Computed effects of mutations in a 70-residue minibinder against the Ig-like C2-type domain of Fc receptor-like protein 3

The target is the Ig-like C2-type domain of human Fc receptor-like protein 3. The site poses a mixed chemical problem. Part of it is a strand whose backbone is open to hydrogen bonding, so a binder loop can pair with it. Around that strand lie nonpolar side chains, which favor greasy partners, and several charged ones, which favor partners of opposite charge. A binder has to satisfy all three demands with one short loop and one helix. Every structure and every outcome described here is a product of computation, and none has been measured.

Target sequence: PVLTFRAPRAHTVVGDLLELHCESLRGSPPILYRFYHEDVTLGNSSAPSGGGASFNLSLTAEHSGNYSCDADNGLGAQHSHGVSLRVT
Starting minibinder sequence: SEREELRRRAVEAADRYFANLGDPELRREFQRLLEEMRRVMEEGGYYPSLPPDMDRDEFEIILRHFDELQ

The two are predicted to dock like this:
């Protein structure tokens, strides 16, 4: 799967609204997407029709670090590469 | 436009690379163009994860996000 952030600016600040999007083209829906920060679960979202899933986050200073996701359609989870974020 | 030209070059490099996996020069060229795409995407507020050995499905997702830039 591919994790993408959508942010209002390149250098995020406290209070920005961040959209984390995770998408896999592999595997039949429904797909369960789980989002992680520093290997700790942030939450999950299901994509019953495909097309990926999003998780929205209002940033604080503790949200700096590495983010990743996994995708699982019941046949095994596949994990994304991480993306680092710096919140100032 | 420069964005459209980069897209065409990246798709061409991807197609060549995926047709000849194991060719280090094709891998290097593809990765170079992916890095250019990443920089453009980040300027537009998109921050993708780029696997070091990206497969075709992953590239298609990246390309879709690139096309969504304003």
């Amino acid at each position: 799967p591919v994790l993408t952030f959508r942010a209002p600016r390149a250098h995020t600040v406290v209070g920005d609204l961040l959209e984390l999007h995770c998408e896999s083209l592999r595997g039949s829906p429904p797909i369960l997407y789980r989002f992680y920060h520093e290997d700790v679960t942030l939450g999950n979202s299901s994509a019953p029709s495909g097309g990926g899933a999003s998780f929205n986050l209002s940033l604080t200073a503790e949200h700096s670090g590495n983010y990743s996701c996994d995708a699982d359609n019941g046949l095994g989870a596949q994990h994304s590469h991480g993306v680092s974020l710096r919140v100032t | 436009s420069e964005r459209e030209e980069l897209r065409r070059r990246a798709v061409e490099a991807a197609d060549r690379y995926f047709a000849n996996l194991g060719d280090p020069e094709l891998r290097r060229e593809f990765q170079r163009l992916l890095e250019e795409m990443r920089r453009v995407m980040e300027e537009g507020g998109y921050y993708p994860s780029l696997p070091p050995d990206m497969d075709r499905d992953e590239f298609e997702i990246i390309l879709r996000h690139f096309d969504e830039l304003q």

In the starting model, the binder's loop from Gly45 to Asp55 runs along the target strand. Gly45, Tyr47 and Ser49 form backbone-to-backbone hydrogen bonds with target Ala7, Phe5 and Leu3. The binder's third helix adds Ile61 against target Val2, Glu23, Ser24 and Leu25, while Asp55 and Asp57 pair with target Arg26 and Arg64 pairs with target Glu23. This design is the first reference.

The first variant carries the mutations Glu60 to Thr and Ile61 to Leu, both on the third helix. It is predicted to be neutral, and the reference stays. Glu60 only grazes target Leu25, whereas Thr60 rests against it. Leu61 keeps Val2, Glu23 and Leu25 but gives up Ser24. Leucine and isoleucine are similar in size and greasiness, which probably explains the small effect.

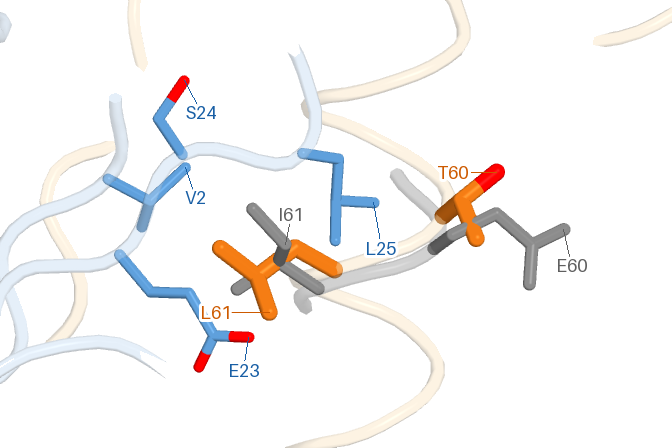
Close-up of Ile61 to Leu and Glu60 to Thr, with the old side chains gray, the new ones orange and target residues Val2, Glu23, Ser24 and Leu25 blue. Each close-up shows one of several predicted models, with close polar atoms joined by dashes; the text follows the consensus of the predictions, so the two can differ.

The next variant combines Tyr47 to His in the loop with Glu58 to Leu on the helix. Predicted affinity is lower, and the reference is unchanged. Tyr47 lies against target Phe5, Ala7 and Ala10, and its side chain hydrogen-bonds to the backbone of Arg9 and Ala10; Glu58 sits on Val2. The variant's own contacts cannot be read, because its modelled placement is uncertain. Histidine is smaller and more polar than tyrosine, a possible reason, but the two mutations are not separated.

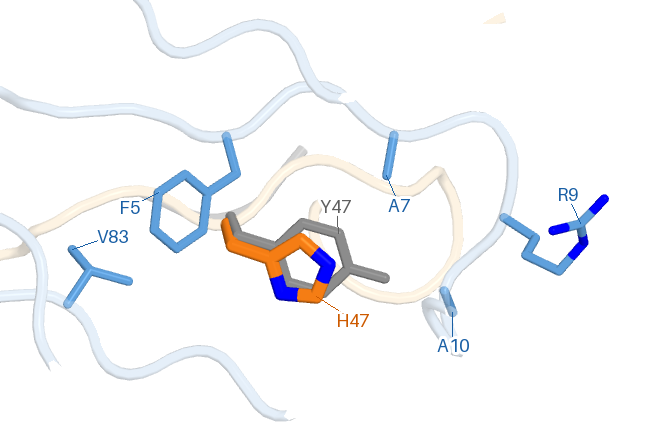
Close-up of Tyr47 to His, with target residues Phe5, Ala7, Arg9, Ala10 and Val83.

Another variant changes the same two positions, with Tyr47 to Leu and Glu58 to Tyr. It is predicted to be deleterious and is not carried forward. Again the model gives no trustworthy placement. Leucine cannot replace the hydrogen bonds of the tyrosine side chain, and the helix loses a negative charge at position 58; either could contribute.

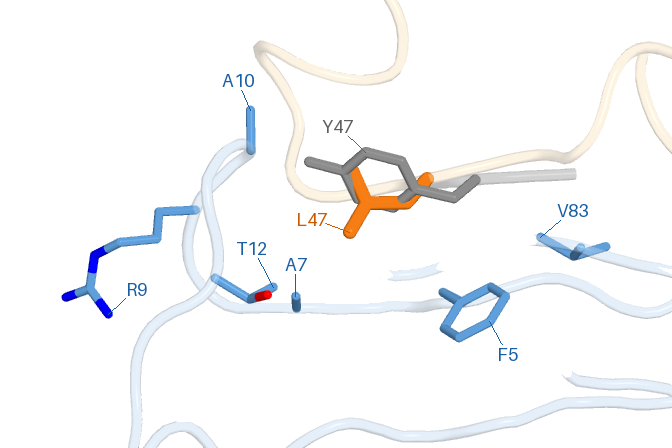
Close-up of Tyr47 to Leu, with target residues Phe5, Ala7, Arg9, Ala10, Thr12 and Val83.

Pro48 to Thr is tried alone, and computed binding stays level, so the reference remains. Pro48 lies only lightly near target Leu3, Thr4 and Val83. Thr48 hydrogen-bonds through its side chain to the backbone of Leu3 and to Thr4, and rests on Thr4, while the neighboring Tyr46 loses its own contact with Thr4. The new polar contacts may simply offset that loss.

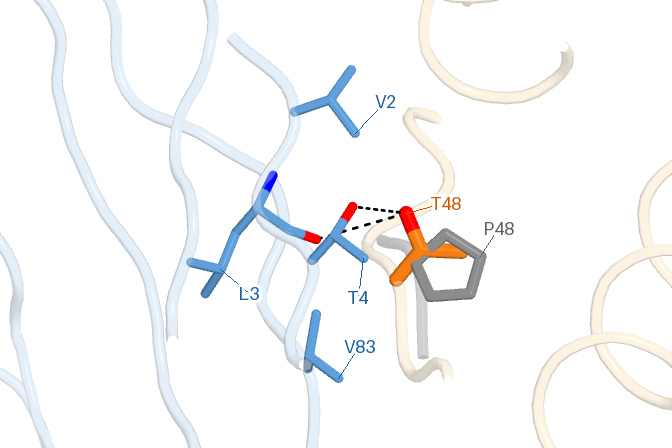
Close-up of Pro48 to Thr, with target residues Val2, Leu3, Thr4 and Val83.

The variant with Ser49 to Trp and Ile62 to Lys is predicted to be harmful, and the reference is kept. Ser49 bonds to Leu3 through both backbone and side chain and touches His81, while Ile62 only skims Val2. No reliable pose emerges for the variant. Tryptophan is far bulkier than serine, and lysine puts a charge where a greasy side chain was, so either could disturb the fit.

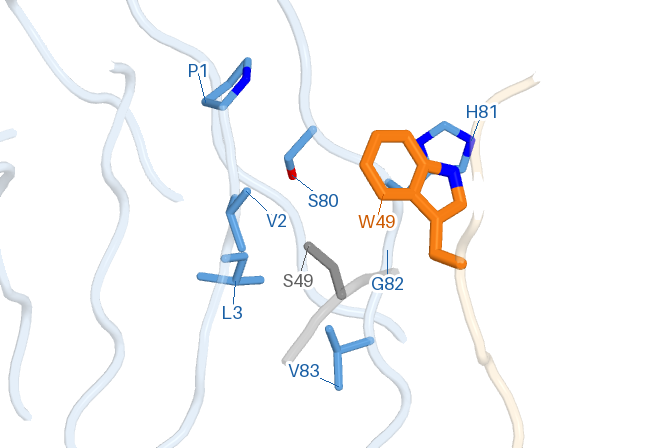
Close-up of Ser49 to Trp, the variant laid onto the earlier design's pose, with target residues Pro1, Val2, Leu3, Ser80, His81, Gly82 and Val83.

Ser49 to Trp returns in a variant that pairs it with Gly45 to Ala. Computed binding goes down, and the reference stands. Gly45 bonds backbone to backbone with target Ala7, but whether Ala45 keeps this bond cannot be told from so uncertain a model. Tryptophan's bulk is a plausible common factor with the previous variant, though each time it has a companion.

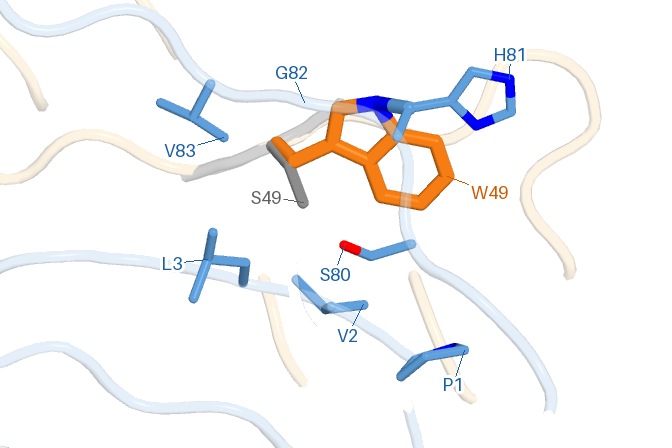
Close-up of Ser49 to Trp, with target residues Pro1, Val2, Leu3, Ser80, His81, Gly82 and Val83.

Tyr46 to Ile and Pro48 to Thr come together in the next variant, which is predicted to be beneficial; both mutations enter the reference. Tyr46 contacts target Thr4 and Arg6 and hydrogen-bonds to Arg6, whereas Ile46 makes only slight contact there. Thr48 forms the same hydrogen bonds as before. Since Pro48 to Thr alone is neutral, the gain appears to depend on Ile46, yet the contacts at position 46 do not explain it.

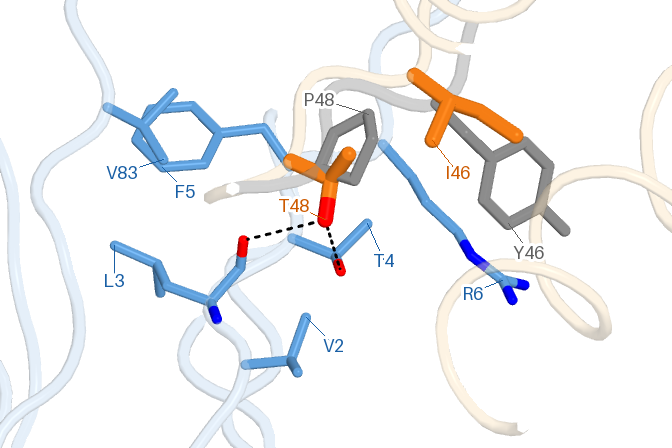
Close-up of Pro48 to Thr and Tyr46 to Ile, with target residues Val2, Leu3, Thr4, Phe5, Arg6 and Val83.

With Tyr47 to Met as the sole mutation, predicted affinity is higher, and Met47 joins the reference. The backbone pairing with target Phe5 survives, as does the contact with its side chain. The tyrosine's hydrogen bond to the backbone of Ala10 disappears, and Met47 touches Leu85 instead. Methionine is nonpolar and flexible, so the added greasy contact probably outweighs the lost bond.

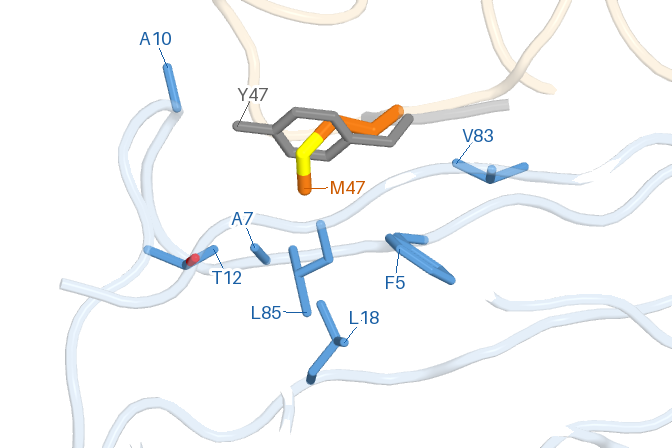
Close-up of Tyr47 to Met, with target residues Phe5, Ala7, Ala10, Thr12, Leu18, Val83 and Leu85.

Thr48 to Pro, also alone, undoes an earlier mutation. It is predicted to be strongly damaging, so Thr48 stays in the reference. The model no longer settles on a placement. Proline has no side-chain group to hydrogen-bond with Leu3 as Thr48 does, which likely matters, although the starting design managed with proline; the effect seems to depend on the surrounding loop.

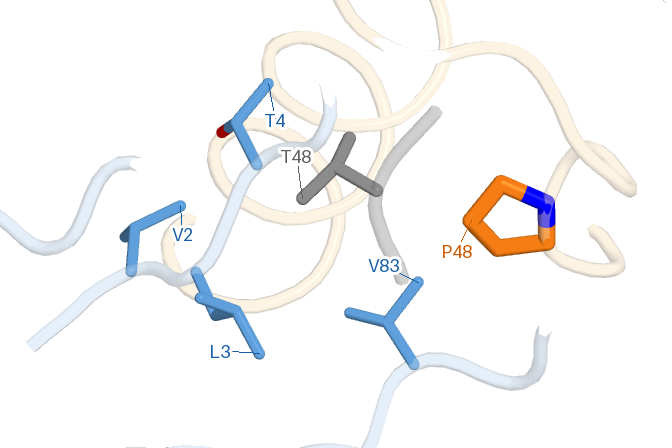
Close-up of Thr48 to Pro, the variant laid onto the earlier design's pose, with target residues Val2, Leu3, Thr4 and Val83.

Three mutations follow together: Ile46 to Trp, Glu60 to Arg and Glu68 to Asp. Computed binding goes down by a large margin, and the reference is retained. Ile46 and Glu60 make only light contact, while Glu68, near the helix's end, forms a salt bridge with target Arg6. Tryptophan adds much bulk and aspartate is shorter than glutamate, but with no dependable pose the loss cannot be assigned.

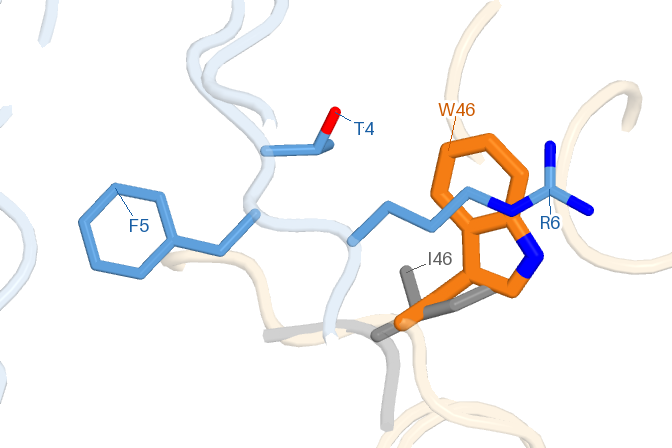
Close-up of Ile46 to Trp, with target residues Thr4, Phe5 and Arg6.

The variant with Ile61 to Ala and Ile62 to Leu is predicted to be strongly deleterious, leaving the reference as it was. Ile61 fills the space against target Val2, Glu23 and Leu25; Ile62 merely brushes Val2. Alanine removes most of the greasy surface at position 61, a likely reason, though the model is unsettled and the mutations are not tested apart.

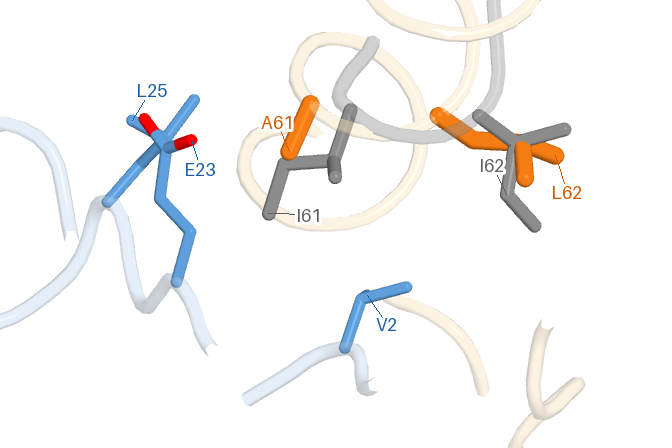
Close-up of Ile61 to Ala and Ile62 to Leu, with target residues Val2, Glu23 and Leu25.

Next come Ser49 to Ala and Glu58 to Asp. The pair is predicted to be advantageous and is carried forward. In this reference Ser49 has only faint contact with target Leu3, His81, Gly82 and Val83, and Ala49 is much the same. Asp58 keeps Val2 and gains a salt bridge with Arg26, while Pro52 loses His81. The new charge pairing may help, but neither mutation is isolated.

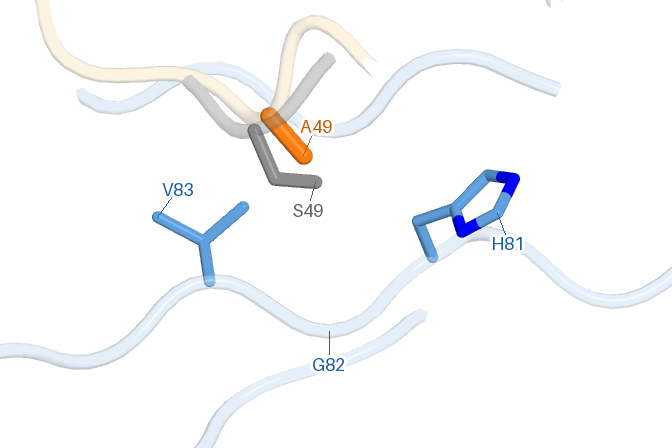
Close-up of Ser49 to Ala, with target residues His81, Gly82 and Val83.

Ala14 to Gly on the first helix and His65 to Thr on the third form a variant that is predicted to be harmless, and the reference does not change. Position 14 has no steady target contact. His65 hydrogen-bonds to target Thr4 and Arg6, and Thr65 only skims them. Ile46 also loses Arg6, while Glu60 gains Leu25 and Ile61 gains Ser24, so losses and gains may balance.

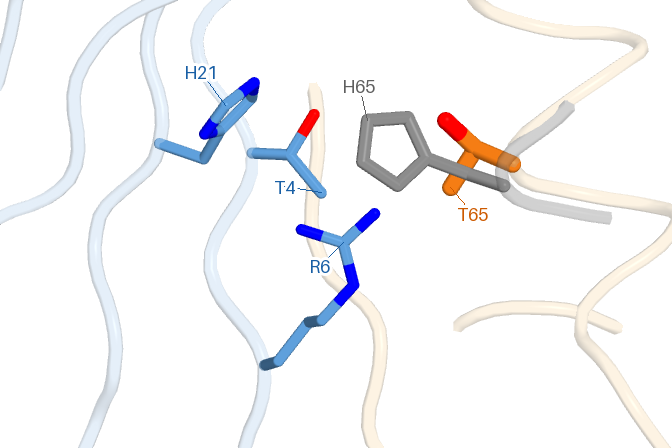
Close-up of His65 to Thr, with target residues Thr4, Arg6 and His21.

A triple variant carries Ile46 to Val, Asp58 to Glu and Glu68 to Tyr. Its predicted effect is neutral, and none of the three is kept. Val46 touches Arg6 less than Ile46 does, Glu58 retains Val2 but not the salt bridge with Arg26, and uncharged Tyr68 cannot form the salt bridge with Arg6. His65 swaps its hydrogen bond with Thr4 for contact with target His21. The contacts alone would suggest a loss, so they do not explain this result.

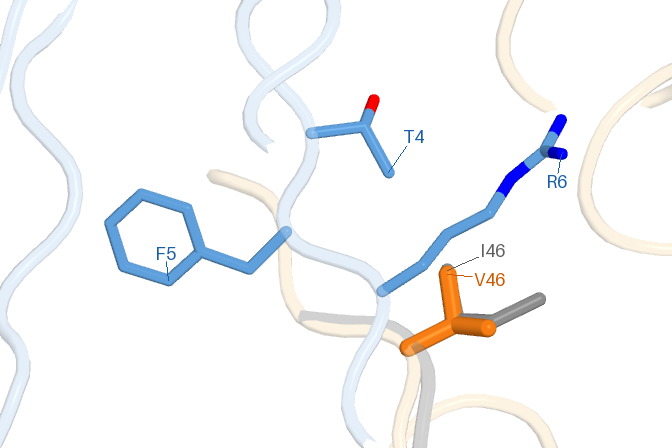
Close-up of Ile46 to Val, with target residues Thr4, Phe5 and Arg6.

Val11 to Ala, Pro51 to Asp and Glu60 to Arg make up the following variant. It is predicted to be helpful, and all three enter the reference. Position 11 has no steady target contact, and Asp51 stays against target His81 as Pro51 does. Arg60 now rests on Leu25, which Glu60 only grazes. Arginine's longer side chain may account for that contact, but the gain belongs to the trio.

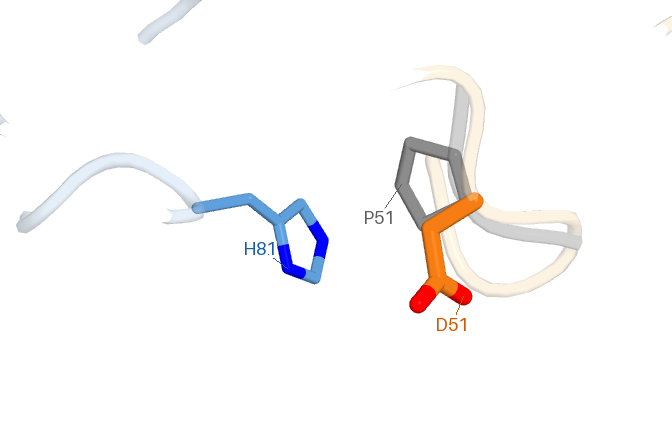
Close-up of Pro51 to Asp, with target residue His81.

Met47 to Leu, tested alone, is predicted to be tolerated without gain, so Met47 remains. Leu47 keeps the backbone pairing with Phe5 and the contacts with Phe5 and Leu85, and adds Val83. Both side chains are nonpolar and of similar size, which fits the level outcome.

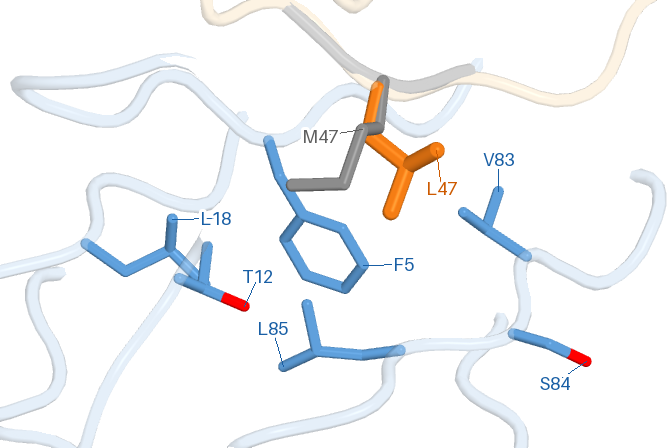
Close-up of Met47 to Leu, with target residues Phe5, Thr12, Leu18, Val83, Ser84 and Leu85.

For Glu2 to Ala with Asp55 to Thr, computed binding is essentially unchanged, and the reference stays. Glu2 has no steady contact with the target. Asp55 forms a salt bridge with target Arg26 that uncharged Thr55 cannot make. This charge pair therefore seems to contribute little in the model, perhaps because Asp57 lies close to the same arginine.

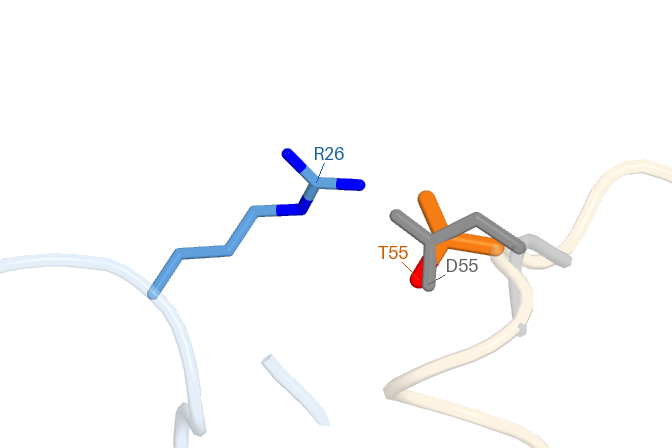
Close-up of Asp55 to Thr, with target residue Arg26.

Met47 to Val and Thr48 to Phe are changed together, and predicted affinity is lower; neither is carried forward. Val47 keeps Phe5 but, being shorter, loses Leu85. Phe48 cannot make threonine's side-chain hydrogen bond to Leu3, and His65 loses its bond with Thr4. New contacts from Ala49 to Val83 and from Ile62 to Val2 do not appear to compensate. The two mutations cannot be ranked against each other.

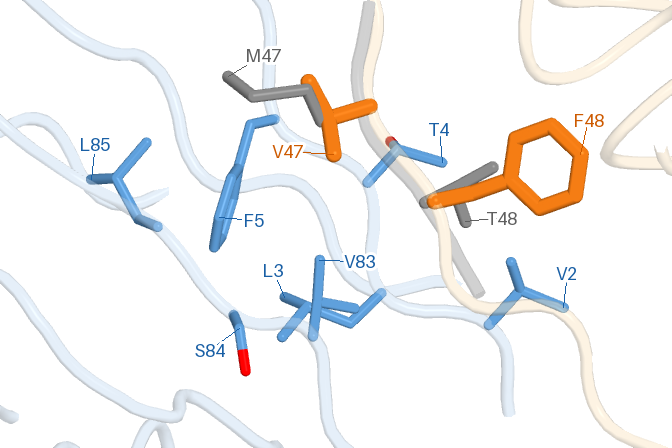
Close-up of Met47 to Val and Thr48 to Phe, with target residues Val2, Leu3, Thr4, Phe5, Val83, Ser84 and Leu85.

Arg3 to Leu on the first helix joins His65 to Thr in a variant that is predicted to be beneficial, and both mutations become part of the reference. Position 3 has no steady target contact before or after. Thr65 gives up the hydrogen bonds of His65 to Thr4 and Arg6, and Ile46 loses Arg6. The contacts thus do not explain the gain, and His65 to Thr is neutral in its earlier pairing.

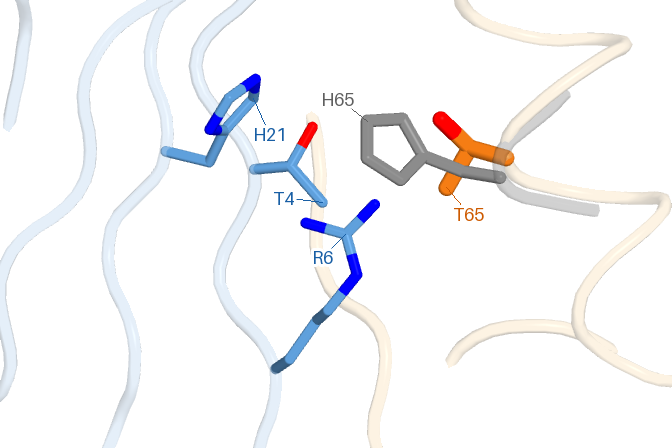
Close-up of His65 to Thr, with target residues Thr4, Arg6 and His21.

This last reference is the overall best, and its predicted affinity is far higher than that of the starting design. Its mutations are Arg3 to Leu, Val11 to Ala, Tyr46 to Ile, Tyr47 to Met, Pro48 to Thr, Ser49 to Ala, Pro51 to Asp, Glu58 to Asp, Glu60 to Arg and His65 to Thr.

Final minibinder sequence: SELEELRRRAAEAADRYFANLGDPELRREFQRLLEEMRRVMEEGGIMTALDPDMDRDDFRIILRTFDELQ

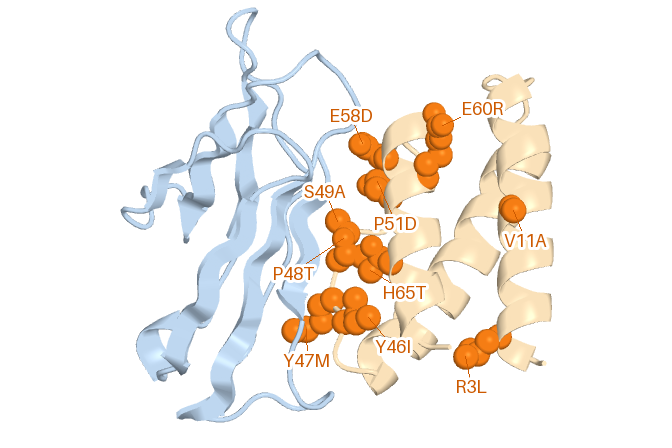
The whole final complex, with the target pale blue, the binder pale orange and the side chains that differ from the start shown as orange spheres.

Taken together, the predictions favor a binder loop that pairs with the target strand and a helix that covers Val2 and Leu25. At position 47 they favor a flexible, nonpolar side chain against Phe5 and Leu85: methionine improves on tyrosine, and leucine matches methionine in the later loop. At position 48 threonine suits the backbone of Leu3, and proline is costly once the loop has changed. Isoleucine looks better than tyrosine at position 46 when Thr48 is present, and tryptophan there is best avoided, though it was tried only in company. Position 49 appears to want a small residue, since tryptophan features in two losing pairs and alanine in a gaining one.

On the helix, position 61 calls for a bulky greasy side chain; leucine is tolerated, while alanine accompanies a large loss. Acidic residues at positions 57 and 58 suit the neighborhood of Arg26, but the benefit of Asp58 is not isolated, and Asp55 looks dispensable. Arg64 opposite Glu23 and Glu68 opposite Arg6 are sensible charge pairs, the first never varied and the second replaceable by tyrosine in one neutral combination. The gains involving positions 3, 11, 51, 60 and 65 come from combinations, so they are leads to test singly rather than rules.